Researcher: The target is a bacterial BrnT family toxin: MFEWDENKASLNLKKHGISFEKTQSCFSDPGIVMGHDLSHSGNEDRYIGIAKSEAGRILTFIFTIRRARNGKETFRIISSRQASSKERKAYPR

The starting nanobody, numbered sequentially along its chain, is: QVQLQESGGGLVQAGGSLRLSCAASGRISINANRGWYRQAPGKERELVATIPIPTGPKYADSVRGRFTIARDNAKNTVYLQMNSLNPEDTAVYYCNANELDARTLEVLEYWGQGTQVTVSS

Modelled complex:
Amino acid sequence: MFEWDENKASLNLKKHGISFEKTQSCFSDPGIVMGHDLSHSGNEDRYIGIAKSEAGRILTFIFTIRRARNGKETFRIISSRQASSKERKAYPR
Amino acid sequence: QVQLQESGGGLVQAGGSLRLSCAASGRISINANRGWYRQAPGKERELVATIPIPTGPKYADSVRGRFTIARDNAKNTVYLQMNSLNPEDTAVYYCNANELDARTLEVLEYWGQGTQVTVSS
């Protein structure tokens, strides 16, 4: 399950040219790598992901994960952009 | 520090089944990519299956339809159910976890010690 703030999604599209819908497709990439973003984990646990979208571009995105009592997970997309050269090197392919 | 421990290996007759377990200790991220690799004598280590969050499982062609990877987040454990085993499945099986270090942008890689699976005819 995925969610996001629509105002943040609009700002992200304007600033980076990347929709959160496209970013959602990255979560289906078996080559996805993720890590805990300690610099932004104050009030909530934030994660950085690097993965290929369905359009073939490697994106870097920030998200949070919320887990329900039944174990169901909701991924909240916070920001997304095209991966830098350094970030592309972390992608396994 | 993260440690991975495999269990469930052993000797089994062709056509039989085994279930491997990989328990993680320490603070592994729930979003770490978890998987199984195997290495037969004289061969390179090869991917068997992965189950990255939130993607569904992925399998090598040689095991698709026979092996099932599953994740139990409450126990921090990943399983490999192996059915319809044949002698070609004989190998040391290693569990693996990968996660991105957000500060350095390096992939941290963790491996278990391996568990032997031997399939006799």

Modeller: Every complex here is modelled, and every binding outcome is predicted from those models rather than measured.

Researcher: What's the predicted outcome of swapping the binder's isoleucine 53 to tyrosine, in CDR2?

Modeller: An improvement. Isoleucine rests only on the target's Phe75. Tyrosine keeps that contact, reaches Met34, Ile65 and Glu73, and hydrogen-bonds to Glu73. A few contacts fade elsewhere, but the ring's wider coverage of this mostly nonpolar patch seems to outweigh them. This becomes the parent sequence, on which the next step builds.

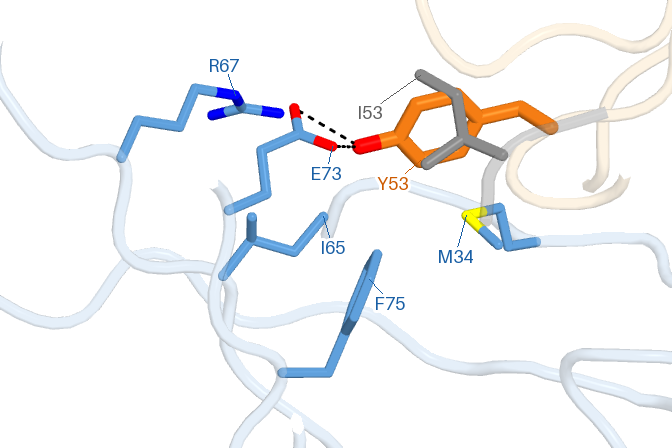
Isoleucine 53 to tyrosine, with the old side chain gray, the new one orange and the target's Met34, Ile65, Glu73 and Phe75 blue. Throughout, dashed lines are the polar contacts of just the one model drawn; the text goes by what most predictions agree on, which may be fewer bonds.

Researcher: Sort threonine 55 to proline in CDR2, with threonine 104 to isoleucine in CDR3: stronger binder, weaker binder or no change?

Modeller: Weaker binder, as modelled. Thr55 lies against the target's Ser28, whereas proline only grazes Phe27. Position 104 loses its faint touch on the target's Lys86. The binder also shifts, with Tyr53 leaving the target's Met34 and Ala102 leaving its Asp37. Either swap could be responsible, and neither is kept.

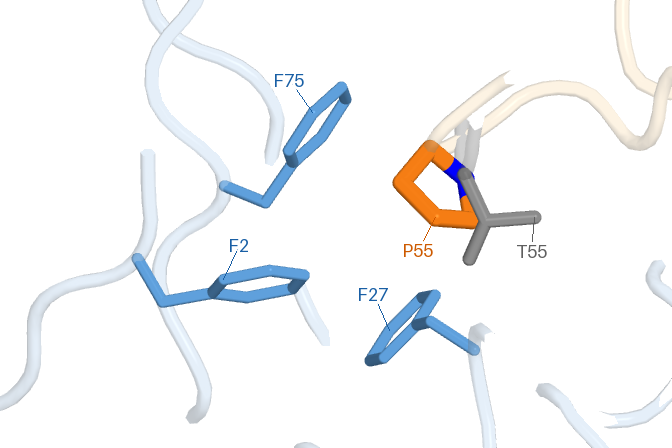
Threonine 55 to proline, with the old binder laid onto the new pose, near the target's Phe2, Phe27 and Phe75.

Researcher: Would leucine 100 to glutamine, in CDR3, be expected to bind less well than the parent sequence?

Modeller: Yes, far less well in the prediction. Leu100 nestles among the target's Val33, Met34, Ile48 and Ile50, and its backbone hydrogen-bonds to that of Met34. With glutamine, no reliable binding arrangement emerges. A polar amide probably suits this greasy pocket poorly, so leucine stays.

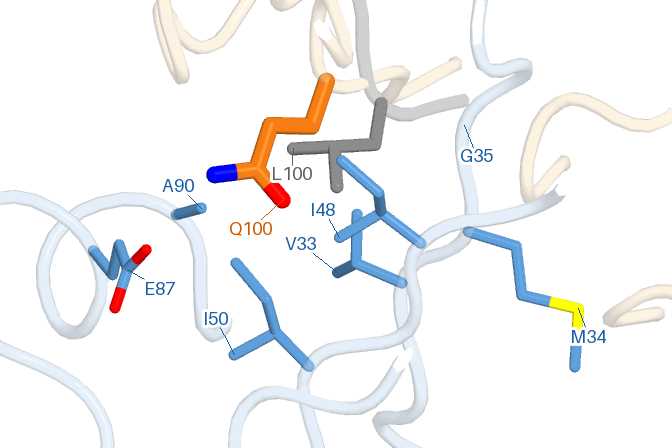
Leucine 100 to glutamine among the target's Val33, Met34, Ile48 and Ile50.

Researcher: What comes of glutamate 99 to aspartate plus leucine 105 to valine, both in CDR3?

Modeller: A reduction in predicted binding. In the parent sequence, Glu99 brushes the target's Met34 and Leu105 leans on its Glu87. Both swaps shorten a side chain and might cost reach, but the variant's placement is too uncertain to tell. Both are dropped.

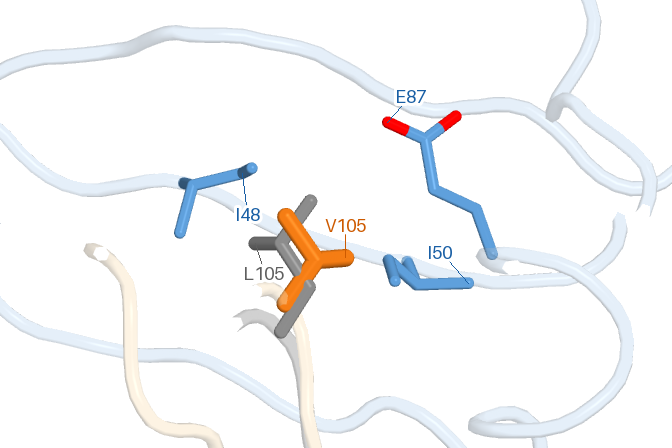
Leucine 105 to valine near the target's Ile48, Ile50 and Glu87.

Researcher: Stronger, weaker or unchanged: lysine 58 to tyrosine in CDR2, with leucine 100 to arginine?

Modeller: Far weaker, by prediction. The parent's Lys58 meets the target's Pro30 and Leu100 fills the nonpolar pocket, while the variant cannot be placed with confidence. A charge in that pocket is the likely problem, given the glutamine result, though Tyr58 may contribute. The parent sequence stands.

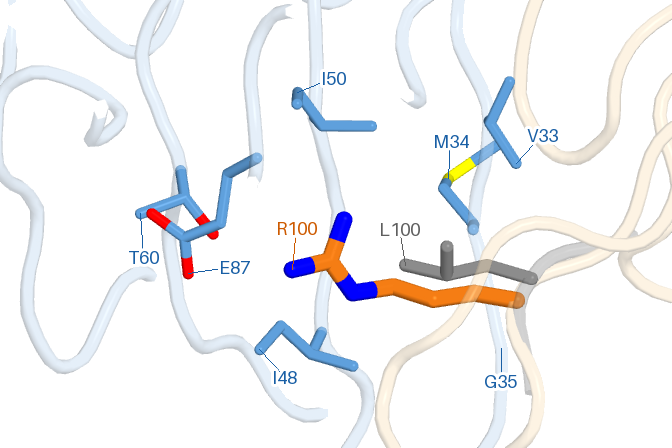
Leucine 100 to arginine among the target's Val33, Met34, Ile48 and Ile50.

Researcher: Would glycine 56 to asparagine, in CDR2, lower predicted binding?

Modeller: No, it is expected to bind better. Neither residue holds a consistent contact with the target, so the contacts don't explain the gain. Replacing a flexible glycine might steady the loop, but that is conjecture. Asn56 joins the parent sequence.

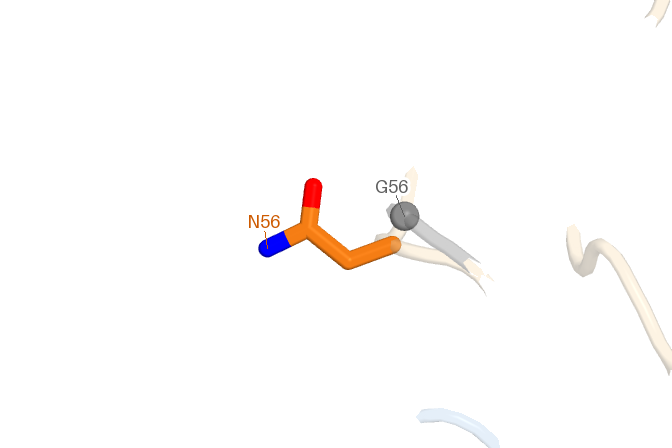
Glycine 56 to asparagine, with no target residue close enough to be drawn.

Researcher: What's the outcome of lysine 58 to arginine?

Modeller: No meaningful shift in computed binding. In this parent, Lys58 has no lasting contact, while arginine reaches the target's Pro30. That added touch appears to be worth little alone, and lysine stays.

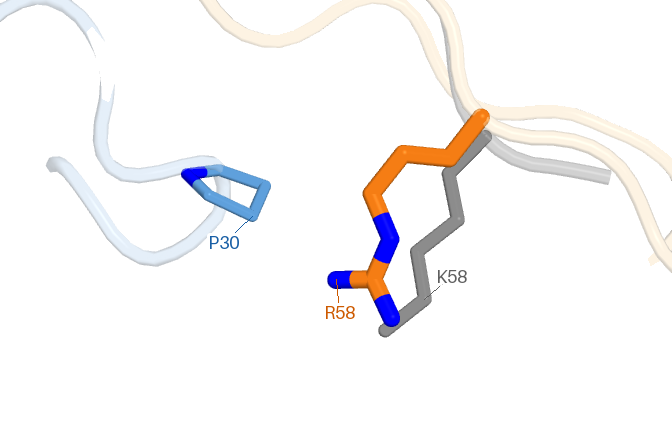
Lysine 58 to arginine beside the target's Pro30.

Researcher: Sort tyrosine 53 to glutamine, leucine 100 to glutamate and CDR3's alanine 102 to arginine, taken together: stronger, weaker or no change?

Modeller: A far weaker binder in the prediction. The swaps remove the ring lying on the target's Ile65 and Phe75, put an acid at the nonpolar pocket, and replace a small residue beside the target's Asp37 with a bulky one. No dependable pose results. The loss fits the earlier polar swaps at 100 but can't be pinned on one change. None is kept.

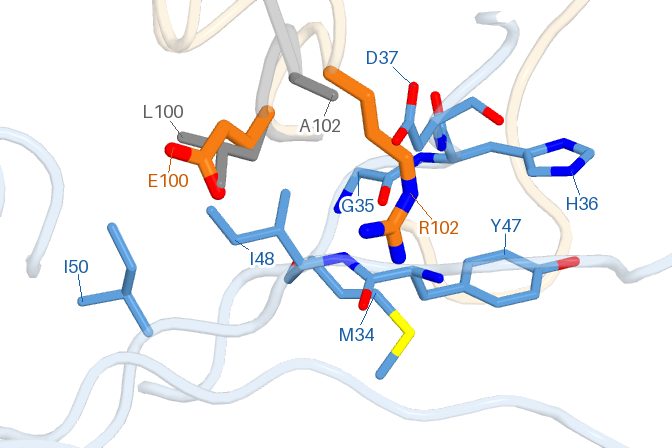
Leucine 100 to glutamate and alanine 102 to arginine, laid onto the earlier design's pose, near the target's Met34, Asp37, Ile48 and Ile50.

Researcher: Would asparagine 31 to valine in CDR1, with lysine 58 to arginine and alanine 102 to serine, fall below the parent sequence?

Modeller: No, it is predicted to bind better. Asn31 touches the target's Met34 and hydrogen-bonds to its Tyr47; valine gives up that bond but fits against both residues and Gly35. Ala102 rests on the target's Asp37, whereas serine hydrogen-bonds to the backbone of the flanking His36 and Leu38. Arg58 again reaches the target's Pro30. Since arginine alone changed little, valine or serine may matter more, but neither is isolated. All three carry forward.

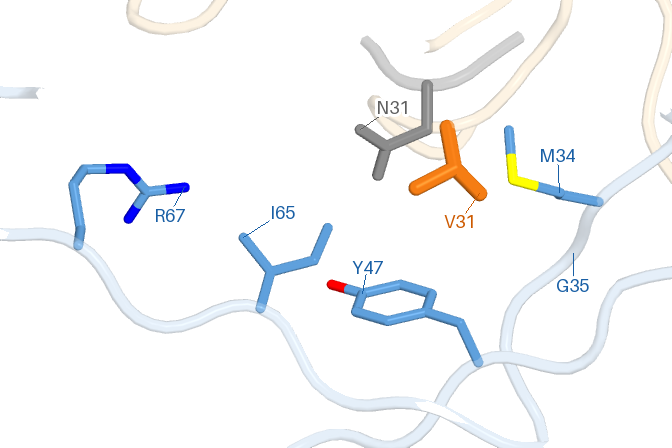
Asparagine 31 to valine near the target's Met34, Gly35 and Tyr47.

Researcher: What does proline 54 to phenylalanine, in CDR2, do?

Modeller: It reduces predicted binding. Proline sits against the target's Phe27, Met34 and Phe75, and phenylalanine adds Ile32 and Phe63, while the binder's Tyr53 loses its hold on Met34. A ring looks well suited to so aromatic a patch, and the contacts don't readily explain the loss. The parent sequence is unchanged.

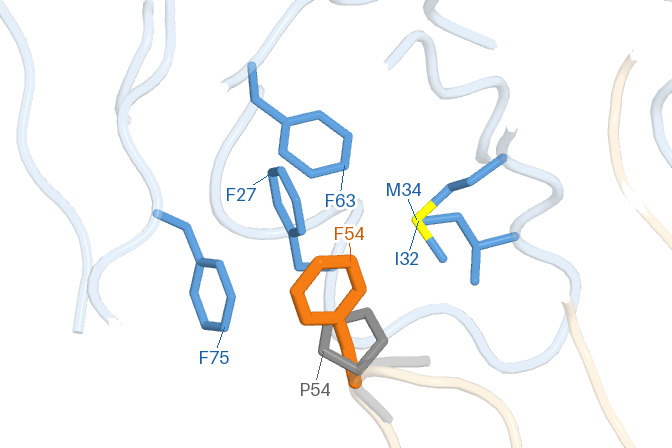
Proline 54 to phenylalanine among the target's Phe27, Ile32, Met34, Phe63 and Phe75.

Researcher: Stronger, weaker or unchanged: asparagine 33 to aspartate in CDR1, with tyrosine 53 to arginine and proline 54 to aspartate?

Modeller: Weaker, as computed. Asn33 hydrogen-bonds to the backbone of the target's Ile32, which aspartate hardly reaches. Arg53 forms a salt bridge with the target's Glu73 but loses Ile65. Asp54 keeps only Phe75 of proline's target partners. Charges probably cost more on this largely nonpolar surface than a salt bridge repays, though each swap's share is unknown. All are discarded.

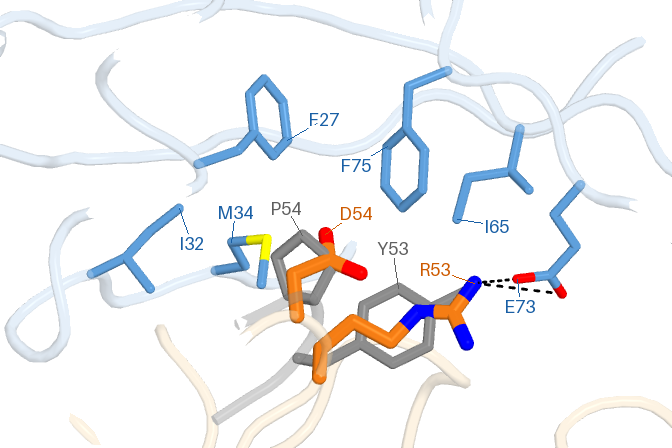
Tyrosine 53 to arginine and proline 54 to aspartate near the target's Phe27, Met34, Ile65, Glu73 and Phe75.

Researcher: Would tyrosine 53 to phenylalanine be expected to bind less well?

Modeller: No, about as well in the model. The hydrogen bond to the target's Glu73 goes with the hydroxyl, but the ring still covers Met34, Ile65 and Phe75. That suggests the ring supplies most of the benefit here. The parent sequence keeps tyrosine.

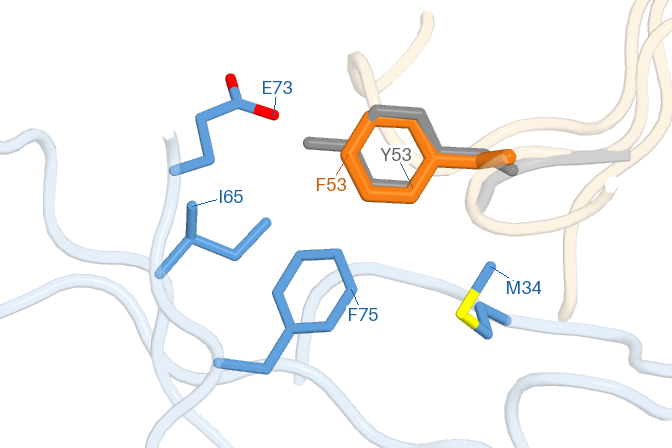
Tyrosine 53 to phenylalanine beside the target's Met34, Ile65, Glu73 and Phe75.

Researcher: What's the outcome of leucine 100 to methionine?

Modeller: A predicted reduction. Methionine keeps the backbone bond to the target's Met34 and still meets Ile48 and Ile50, but trades its packing against Met34 for Ala90. The loss is milder than with glutamine, suggesting that the pocket favors nonpolar side chains and fits branched leucine better. Leucine stays.

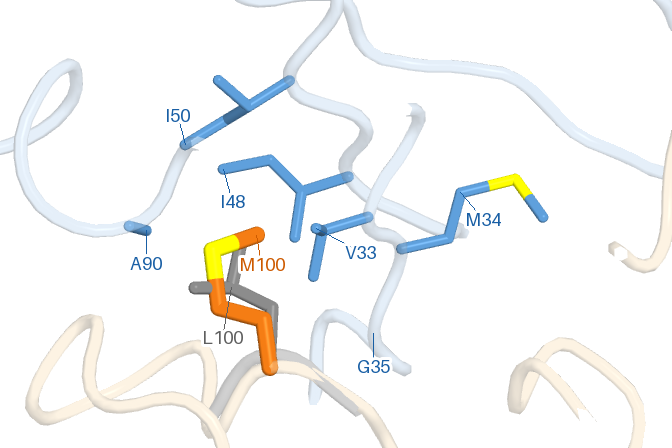
Leucine 100 to methionine among the target's Met34, Ile48, Ile50 and Ala90.

Researcher: Sort a step pairing valine 31 to methionine with tyrosine 53 to isoleucine: stronger, weaker or no change?

Modeller: Weaker, as modelled. Met31 trades the target's Gly35 for Phe63 and Ile65, keeping Met34 and Tyr47. Ile53 retains only the target's Phe75, giving up Met34, Ile65 and the bond to Glu73. Because this reverses the first step, losing the ring is the likelier cause; methionine's own effect is unknown. Neither is kept.

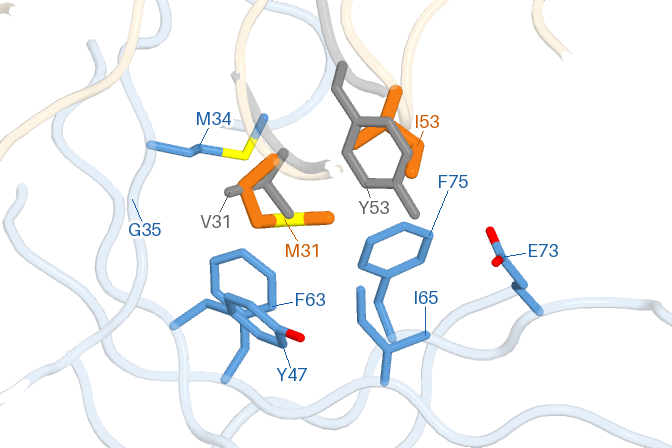
Valine 31 to methionine and tyrosine 53 to isoleucine near the target's Met34, Tyr47, Phe63, Ile65 and Phe75.

Researcher: Would proline 52 to threonine in CDR2, with proline 54 to phenylalanine, bind less well than the parent sequence?

Modeller: No, it is predicted to bind better. Pro52 only skims the target's Pro30 and Ile32, while threonine settles against both. Phe54 again adds the target's Ile32 and Phe63 to Phe27, Met34 and Phe75. The binder's Asn56 now hydrogen-bonds to the backbone of the target's Phe27 and touches Ser28. Phenylalanine alone set this same parent back, so threonine makes the difference, perhaps by freeing the loop to seat the ring. Whether threonine would help alone is unknown. Both carry forward.

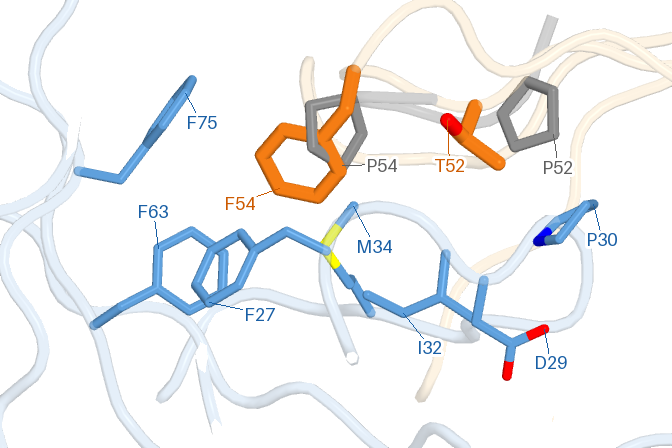
Proline 52 to threonine and proline 54 to phenylalanine near the target's Phe27, Pro30, Ile32, Phe63 and Phe75.

Researcher: What comes of valine 107 to isoleucine, in CDR3?

Modeller: No meaningful shift in predicted binding. Valine touches the target's Val33 and Ala90, and isoleucine only Val33. The extra carbon seems to buy nothing, so valine stays.

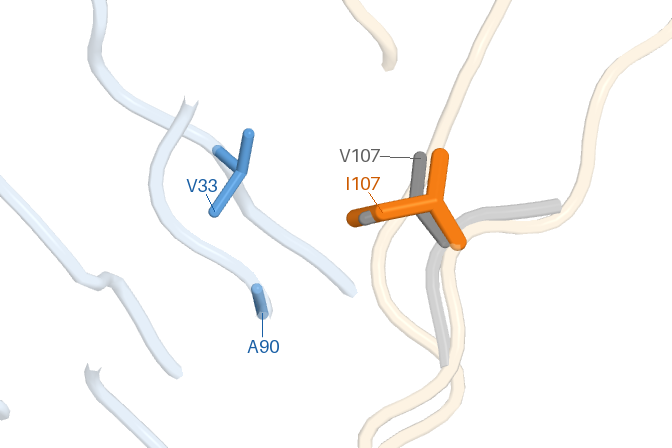
Valine 107 to isoleucine beside the target's Val33 and Ala90.

Researcher: Stronger, weaker or unchanged: tyrosine 53 to alanine?

Modeller: Weaker, as computed. Tyrosine covers the target's Ile65, Glu73 and Phe75 and hydrogen-bonds to Glu73, whereas alanine merely grazes Met34. A methyl group is probably too small to span this patch, and tyrosine stays.

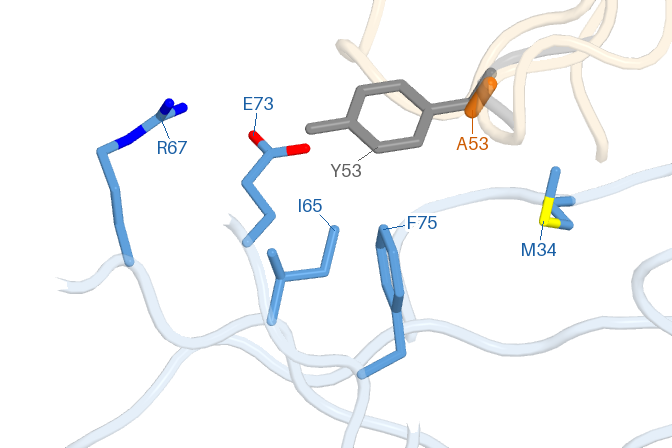
Tyrosine 53 to alanine near the target's Met34, Ile65, Glu73 and Phe75.

Researcher: Which design comes out best overall?

Modeller: The one carrying Val31, Thr52, Tyr53, Phe54, Asn56, Arg58 and Ser102. It is predicted to bind far better than the starting nanobody, with a confidently modelled interface. Its sequence is: QVQLQESGGGLVQAGGSLRLSCAASGRISIVANRGWYRQAPGKERELVATITYFTNPRYADSVRGRFTIARDNAKNTVYLQMNSLNPEDTAVYYCNANELDSRTLEVLEYWGQGTQVTVSS

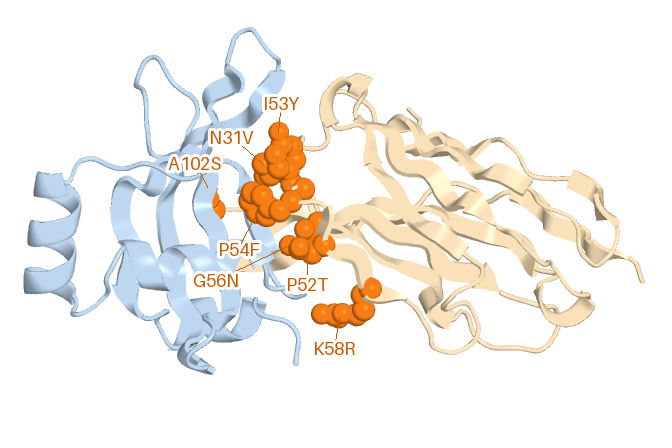
The whole final complex, with the target pale blue, the binder pale orange and the side chains that differ from the start as orange spheres.

Researcher: What does this target want from a binder?

Modeller: The predictions favor covering the nonpolar surface around the target's Met34. In CDR3, that means leucine at 100, lodged against the target's Ile48 and Ile50 with its backbone bonded to Met34. In CDR2, it means an aromatic ring at 53 over the target's Ile65 and Phe75, with the hydroxyl apparently optional. Phenylalanine at 54 reaches the target's cluster of Phe27, Phe63 and Phe75, but is favored with threonine at 52 and disfavored with proline there.

Around that core, the binder's Asn33, Asn56 and Ser102 offer small, neutral polar groups and hydrogen-bond to the target's backbone, while Val31 adds nonpolar contact. Val31 and Ser102 are supported only as part of a combined step.

The predictions argue most strongly against polar or charged residues at 100, where even methionine falls short, and also against losing the ring at 53. Less certainly, since the swaps come in groups, they disfavor charges at 33, 53 and 54 and shorter side chains at 99 and 105.